# Antibody mutations against an AlpA family phage regulatory protein

The target is an AlpA family phage regulatory protein from Stenotrophomonas: MADEIALLPLKEVKQKVGISTATIYRMMARGEFPKPRKIGTKSLWFQPEIDAFILAVAAGNAWSPNMGQNMGQDLAA

Starting antibody Fv: VH: QVQLVQSGAEVKKPGASVKVSCKGSGYDFTKYVFHWVRQAPGQRLEWIGEILKKFDLTRYNQKFKGRVTLTVDISASTAYMELSSLRSEDTAVYYCARMDVLSPEKEIWGQGTLVTVSS VL: DVVMTQSPLSLPVTPGEPASISCRSSQSVLDSAGNNDLNWYLQKPGQSPQLLIYGASNRASGVPDRFSGSGSGTDFTLKISRVEAEDVGVYYCMQDNHFPNTFGQGTKVEIK

Structure prediction before any mutation:
């Protein structure tokens, strides 16, 4: 599959995940939800990470960030 | 004992702009969500927008989009709301509120700033 | 926008008696993570709003246990088990699930 490499604004993220903004902010602060990237003046989510979150939750698992050890190194994988 | 202190009351003419400050204290000012809410005389509370500086997330109620700008000055521990192209209908008390995402039980509010728009 | 409808809009009470305020949303505020994003605020005369209840049923710091919240989805209730004179003011519900956040009309609680 050629993943669409899309950057999603919060509105589209909410539509995909069905989670309120307050819950998203809380989950990001706890490392339980993907964090956005700053692109110019906007903060946008990497769609493959959002899709991975959805798949983890659908499987009954908590999403785990690579960010427990994240120094920015693993995006090349 | 954290307090949010807002700038003082302002009287403006239609078409002008106002910038309300919301000064707090705290070690990591970027981790808070700052909400801005207004209350016109005799009306319900109305949500204007929010800013979460840590992730550079700013959202505006579409009613105010194009006229409102929210910012945070980290070094001054101050959140700002600027509202442009003022109309008489913008006469209201403007509140800032700070929400700690990890401690939702500890939301605090500023004292409010009266903005009066009159010709 | 999600419309939040409070009932009653005016609630005269006798100190020591219970009070109950209803809030209904035009859309469910239960998100897919299982959170009801519904807050209750009290605005005492001449003061800024203060958070009483978050997440439909959790008391904010320093809020007495005579305040309780309940409900899910579209129907929510704030109860005061024994009203005290300091409880007078306007109570607002607010949903934080659907953009933009919206408040109810307010319920003015006053001593009769």
């Amino acid at each position: 599959m050629a993943d669409e490499i899309a950057l999603l604004p919060l509105k589209e993220v909410k539509q995909k995940v069905g989670i309120s903004t307050a819950t998203i902010y809380r989950m990001m602060a706890r490392g339980e939800f993907p964090k956005p990237r700053k692109i110019g003046t906007k903060s946008l989510w990497f769609q493959p990470e959002i899709d991975a979150f959805i798949l983890a939750v659908a499987a009954g698992n908590a999403w785990s960030p690579n960010m427990g050890q994240n120094m920015g190194q693993d995006l090349a994988a | 004992q954290v307090q949010l202190v807002q700038s003082g009351a302002e009287v403006k003419k239609p078409g002008a702009s106002v910038k309300v400050s919301c000064k707090g204290s705290g070690y990591d000012f970027t981790k808070y969500v700052f909400h801005w809410v207004r209350q016109a005389p005799g009306q319900r509370l109305e949500w204007i927008g929010e800013i979460l500086k840590k992730f550079d997330l700013t959202r505006y109620n579409q009613k105010f989009k194009g006229r409102v700008t929210l910012t945070v000055d980290i070094s001054a521990s101050t959140a700002y709301m600027e509202l442009s192209s003022l109309r008489s209908e913008d006469t209201a008390v403007y509140y800032c509120a700070r929400m700690d995402v990890l401690s939702p039980e500890k939301e605090i509010w500023g004292q409010g700033t009266l903005v009066t728009v009159s010709s | 926008d999600v419309v939040m409808t409070q009932s009653p809009l005016s609630l005269p009470v006798t100190p020591g008696e219970p009070a109950s305020i209803s809030c209904r949303s035009s859309q469910s505020v239960l998100d897919s993570a299982g959170n009801n994003d519904l807050n209750w605020y009290l605005q005492k005369p001449g003061q800024s709003p203060q958070l009483l209840i978050y997440g439909a049923s959790n008391r904010a710091s320093g809020v007495p246990d005579r305040f309780s919240g309940s409900g899910s989805g579209t129907d929510f209730t704030l109860k005061i088990s024994r009203v005290e004179a300091e409880d007078v003011g306007v109570y607002y519900c607010m949903q934080d699930n659907h953009f933009p956040n919206t408040f109810g009309q307010g319920t003015k609680v006053e001593i009769k």

All structures and binding outcomes here are computed predictions, not laboratory measurements.

## Design 1: H:Val101Asp

Problem: H:Val101 in CDR-H3 rests against target Tyr25 and Arg26. (H: and L: mark the antibody's sequentially numbered heavy and light chains; target residues have no prefix.) Does H:Val101Asp gain or lose affinity against the starting baseline?

Solution: It is predicted to lose affinity. No reliable pose emerges, but a charge probably suits this packing site poorly.

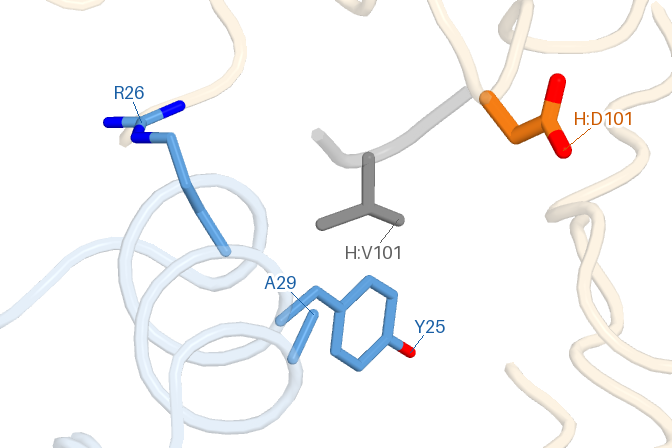
H:Val101Asp laid onto the baseline's pose, with the old side chain gray, the new one orange, and target Tyr25, Arg26 and Ala29 blue. Throughout, dashed lines are the polar contacts of just the one model drawn; the description keeps to bonds found in a majority of the models.

## Design 2: H:Val101Ile and L:Asp96Tyr

Problem: H:Val101 contacts Tyr25 and Arg26, while L:Asp96 in CDR-L3 only grazes Ser20, Thr21 and Ala22. Will H:Val101Ile with L:Asp96Tyr bind worse?

Solution: No, about equally in the prediction, so the baseline stays. Isoleucine adds Ala29 and tyrosine meets Ala22, but packing is lost between H:Glu50 and Tyr25 and between L:Asn97 and Ser20. These changes may cancel, though the mutations' effects cannot be separated.

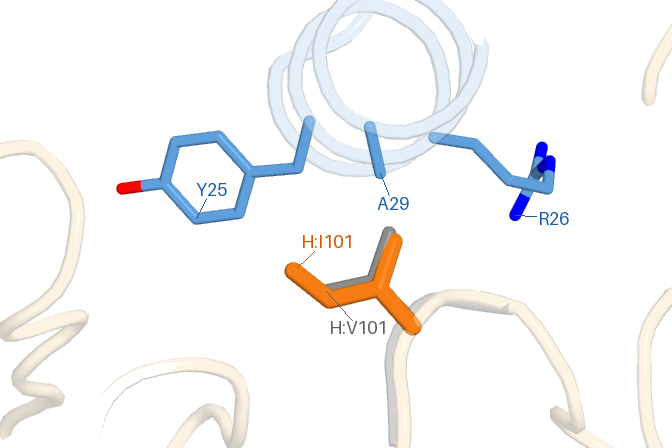
H:Val101Ile beside target Tyr25, Arg26 and Ala29.

## Design 3: H:Glu50Trp

Problem: H:Glu50 in CDR-H2 lies against Tyr25 and hydrogen-bonds to it. Rate H:Glu50Trp for its effect on binding.

Solution: Very harmful, by prediction, and it is dropped. The complex cannot be modelled with confidence; the bulky ring may crowd a polar site.

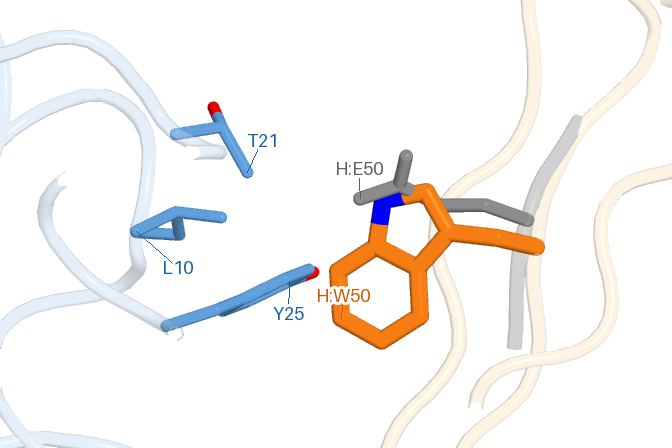
H:Glu50Trp laid onto the baseline's pose, with target Leu10, Thr21 and Tyr25.

## Design 4: H:Glu50Ala

Problem: H:Glu50Ala trims the same partner of Tyr25 to a methyl group. How should it rank against the baseline?

Solution: Far below in predicted binding, again without a reliable pose. Since small and large replacements both fare badly, crowding alone is an unlikely explanation. Glutamate's charge or hydrogen bonding probably matters, and it stays.

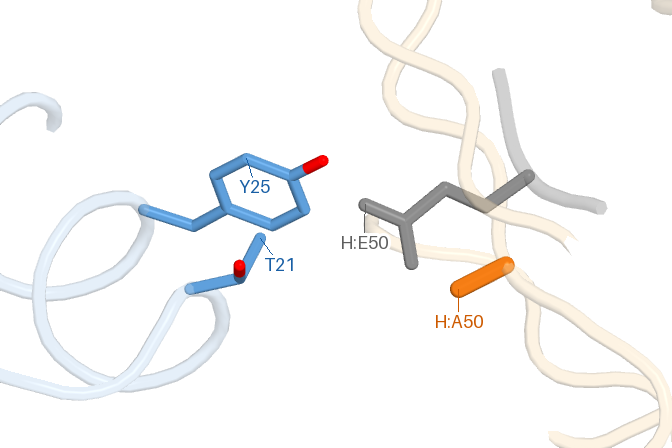
H:Glu50Ala with target Thr21 and Tyr25.

## Design 5: L:Asp31Ser

Problem: L:Asp31 in CDR-L1 touches Ile19 and hydrogen-bonds to Thr23 and Ser20, including the latter's backbone. With L:Asp31Ser, is binding tightened or loosened?

Solution: Loosened, going by the prediction, so aspartate stays. The pose is uncertain, but the shorter, neutral serine may be unable to sustain those hydrogen bonds.

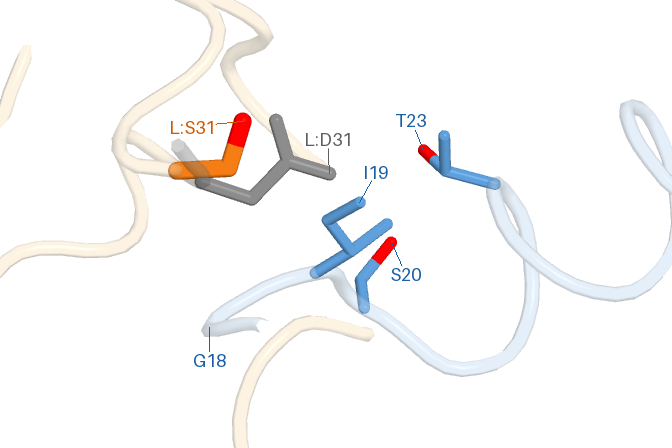
L:Asp31Ser laid onto the baseline's pose, with target Gly18, Ile19, Ser20 and Thr23.

## Design 6: H:Phe55Tyr and L:Ala33Leu

Problem: H:Phe55 in CDR-H2 sits against Met28, Lys35 and Pro36, with a backbone hydrogen bond to Ser43. L:Ala33 in CDR-L1 scarcely reaches Ile19 and Thr23. Does H:Phe55Tyr with L:Ala33Leu gain or lose affinity?

Solution: It gains predicted affinity and becomes the baseline. Tyrosine keeps phenylalanine's contacts, while leucine settles against Ile19 and Met27. Meanwhile H:Glu50 loses its hold on Tyr25, and L:Asp31 its bond to the Ser20 backbone. The added hydrophobic packing plausibly outweighs these losses, but neither mutation can be credited alone.

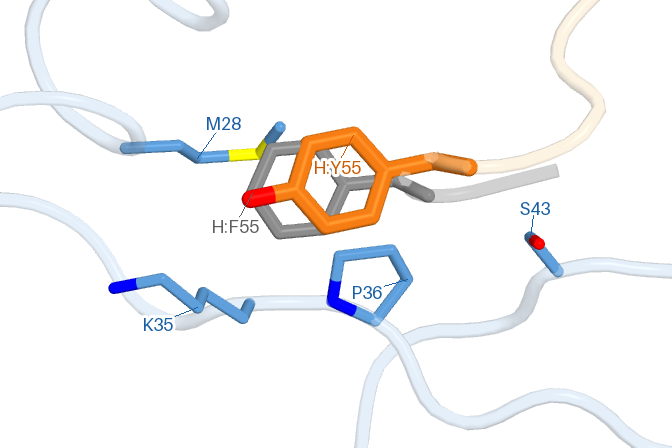
H:Phe55Tyr among target Met28, Lys35, Pro36 and Ser43.

## Design 7: L:Ser32Ile

Problem: L:Ser32 in CDR-L1 hydrogen-bonds to the backbones of Val17 and Gly18. It also touches Gly18 and bonds to it through its own backbone. Will L:Ser32Ile bind worse?

Solution: No, it is expected to bind about equally, and it is not kept. The backbone-to-backbone bond survives, and H:Glu50 regains its bond to Tyr25. Isoleucine's new packing against Ile19 may offset the lost hydroxyl bonds.

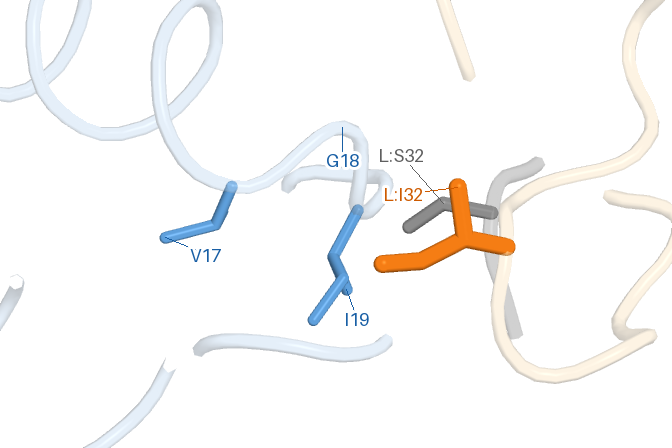
L:Ser32Ile beside target Val17, Gly18 and Ile19.

## Design 8: L:Asp37Asn

Problem: L:Asp37 in CDR-L1 hydrogen-bonds to Ser20. Rate L:Asp37Asn for its effect on binding.

Solution: Neutral, as modelled, leaving the baseline unchanged. Asparagine keeps the bond and leans on Ser20, while H:Glu50 recovers its bond to Tyr25. The contact with Ser20 apparently needs no negative charge.

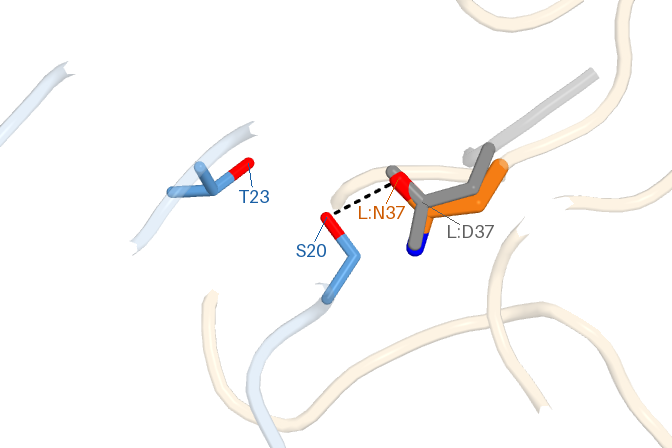
L:Asp37Asn near target Ser20 and Thr23.

## Design 9: L:Asn97Leu

Problem: In the current baseline, L:Asn97 in CDR-L3 only brushes Lys14. How should L:Asn97Leu rank against it?

Solution: Above it in predicted binding, and the mutation is carried forward. Leucine lies against Ile19 and Ser20 and makes a backbone hydrogen bond to Lys14. A nonpolar side chain probably covers Ile19 better than an amide, and may steady the loop.

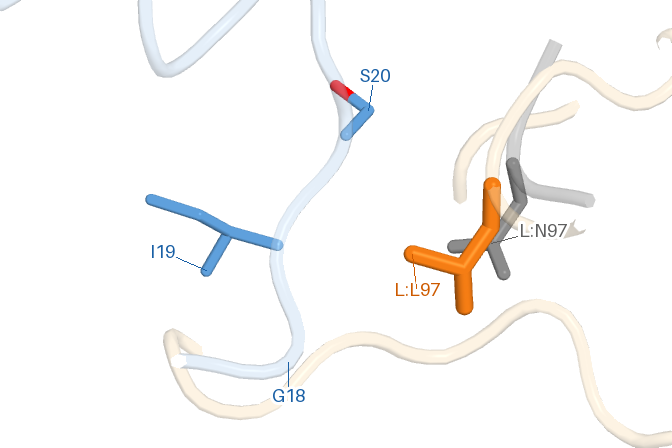
L:Asn97Leu beside target Gly18, Ile19 and Ser20.

## Design 10: L:Asp96Gln

Problem: L:Asp96 in CDR-L3 makes only glancing contact with Ser20 and Ala22. With L:Asp96Gln, is binding tightened or loosened?

Solution: Seemingly neither in the prediction, so the baseline stands. Glutamine is just as peripheral, which may explain the tolerance. Elsewhere H:Glu50 bonds to Thr21 and L:Leu33 reaches Val57, without evident benefit.

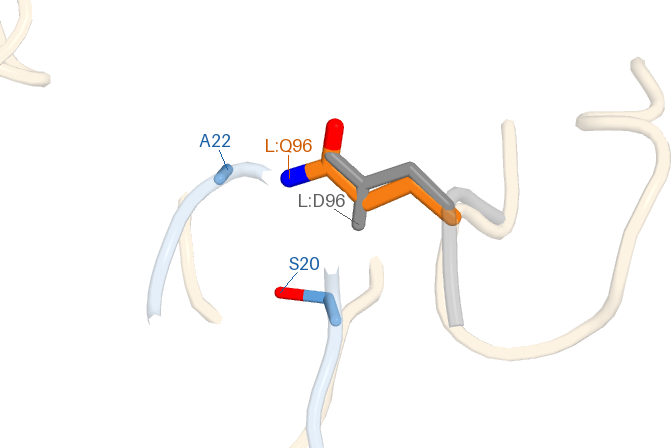
L:Asp96Gln near target Ser20 and Ala22.

## Design 11: L:Ser32Asp

Problem: L:Ser32 offers its hydroxyl to the backbones of Val17 and Gly18. Does L:Ser32Asp gain or lose affinity?

Solution: It loses predicted affinity and is discarded. Like isoleucine, aspartate keeps the Gly18 packing and backbone-to-backbone bond while giving up the hydroxyl bonds. It gains no Ile19 contact in return, however, and its charge may sit poorly near backbone carbonyls.

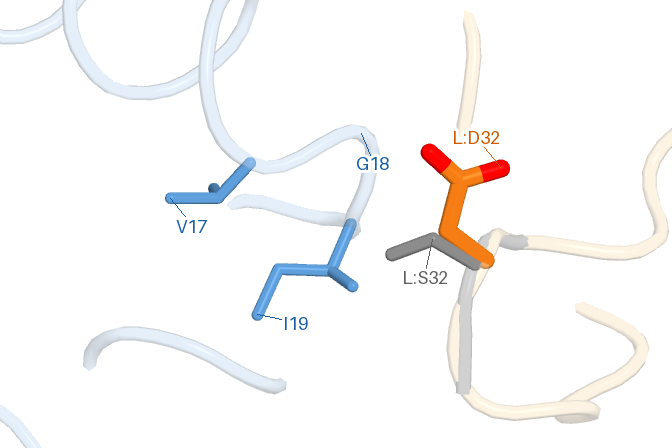
L:Ser32Asp beside target Val17, Gly18 and Ile19.

## Design 12: H:Leu52Val

Problem: H:Leu52 in CDR-H2 presses against Tyr25. Will H:Leu52Val bind worse?

Solution: Yes, worse by prediction, so leucine stays. Valine still touches Tyr25, and H:Glu50 even gains bonds to Thr21 and Tyr25, so the contacts do not explain the loss. Perhaps the shorter side chain fits the ring less snugly.

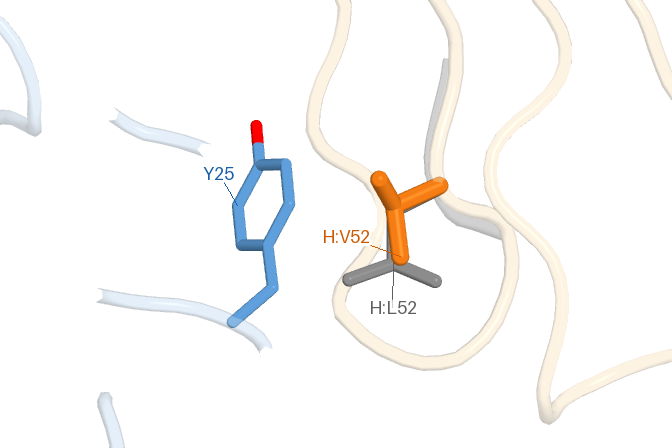
H:Leu52Val next to target Tyr25.

## Design 13: L:Phe99Asp

Problem: L:Phe99 in CDR-L3 has no consistent contact with the target. Rate L:Phe99Asp for its effect on binding.

Solution: Beneficial, as computed, and this design becomes the baseline. Aspartate forms a salt bridge with Lys14, the likely source of the gain, since an idle ring gives way to a complementary charge. H:Glu50 also bonds to Thr21 and L:Leu33 reaches Val57, while L:Ser32 loses its packing against Gly18.

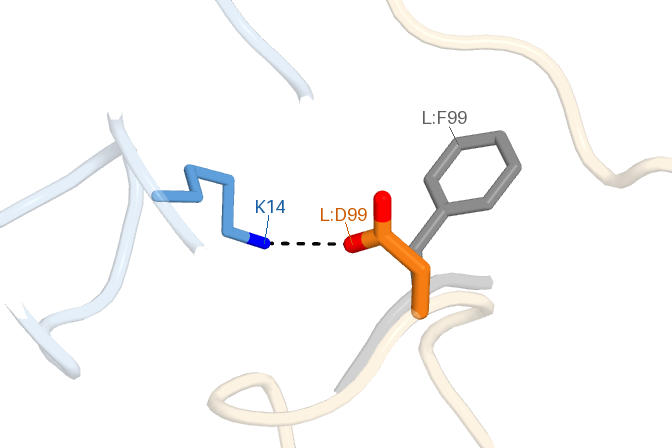
L:Phe99Asp with target Lys14.

## Design 14: L:Leu33Phe

Problem: L:Leu33 in CDR-L1 nestles among Ile19, Met27 and Val57. How should L:Leu33Phe rank against the baseline?

Solution: Level with it in predicted binding, so leucine is retained. Phenylalanine keeps those partners and adds target Phe53, and L:Ser32 again rests against Gly18. Leucine may already cover enough of this hydrophobic patch.

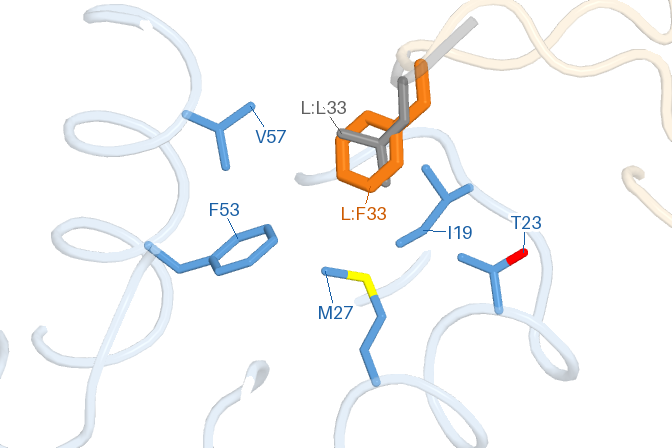
L:Leu33Phe among target Ile19, Thr23, Met27, Phe53 and Val57.

## Design 15: H:Leu102Ala

Problem: H:Leu102 in CDR-H3 lies across Ala29 and Arg30. With H:Leu102Ala, is binding tightened or loosened?

Solution: Neither, by the look of the prediction, and the baseline holds. Alanine hardly reaches Arg30, and H:Pro104 replaces H:Val101 against Arg26. Either leucine contributes little or the loop adjusts to compensate.

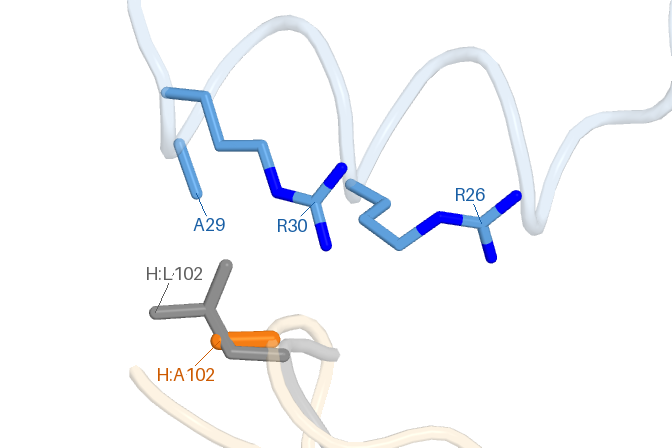
H:Leu102Ala near target Arg26, Ala29 and Arg30.

## What the predictions favor

The best overall is Design 13: VH: QVQLVQSGAEVKKPGASVKVSCKGSGYDFTKYVFHWVRQAPGQRLEWIGEILKKYDLTRYNQKFKGRVTLTVDISASTAYMELSSLRSEDTAVYYCARMDVLSPEKEIWGQGTLVTVSS VL: DVVMTQSPLSLPVTPGEPASISCRSSQSVLDSLGNNDLNWYLQKPGQSPQLLIYGASNRASGVPDRFSGSGSGTDFTLKISRVEAEDVGVYYCMQDLHDPNTFGQGTKVEIK

It carries H:Phe55Tyr, L:Ala33Leu, L:Asn97Leu and L:Phe99Asp. Its predicted binding is far better than the start's, and its interface is confidently modelled.

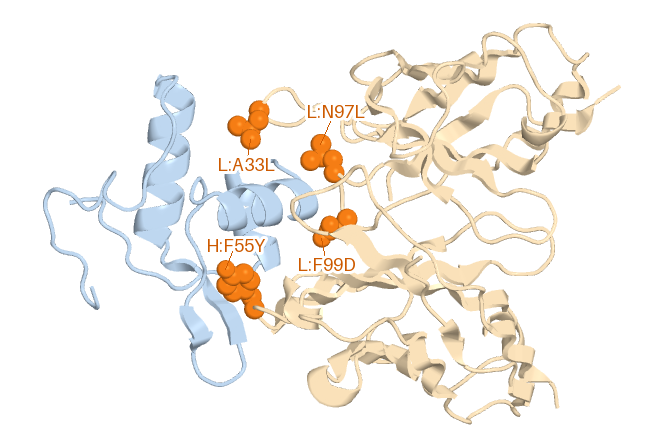
The final complex, with the target pale blue, the binder pale orange, and side chains that differ from the start as orange spheres.

On the light chain, the predictions favor hydrophobic cover around target Ile19 and a negative charge facing Lys14. L:Leu97 and L:Asp99 each improve predicted binding as single mutations. Leucine and phenylalanine serve about equally at L:33, against Ile19, Met27 and Val57. At L:32, beside the Gly18 backbone, serine or isoleucine is preferred to aspartate.

On the heavy chain, they favor nonpolar packing around Tyr25, with leucine at H:52 and valine, or probably isoleucine, at H:101. Glutamate is preferred at H:50, where its final partner is Thr21. The modelled interface also uses an aromatic ring at H:55 against Met28 and Pro36. Other contacts go untested: H:Val33 and H:Leu57 with Tyr25, H:Asp56 with Lys38, and H:Arg59 with Thr21.

Above all, the predictions argue against tryptophan or alanine at H:50. They also disfavor aspartate at H:101, valine at H:52 and, in the starting design, serine at L:31, although L:Asp31 is not among the final contacts. The substitutions tried at L:37, L:96 and H:102 make little difference, and extra contacts alone do not guarantee better predicted binding.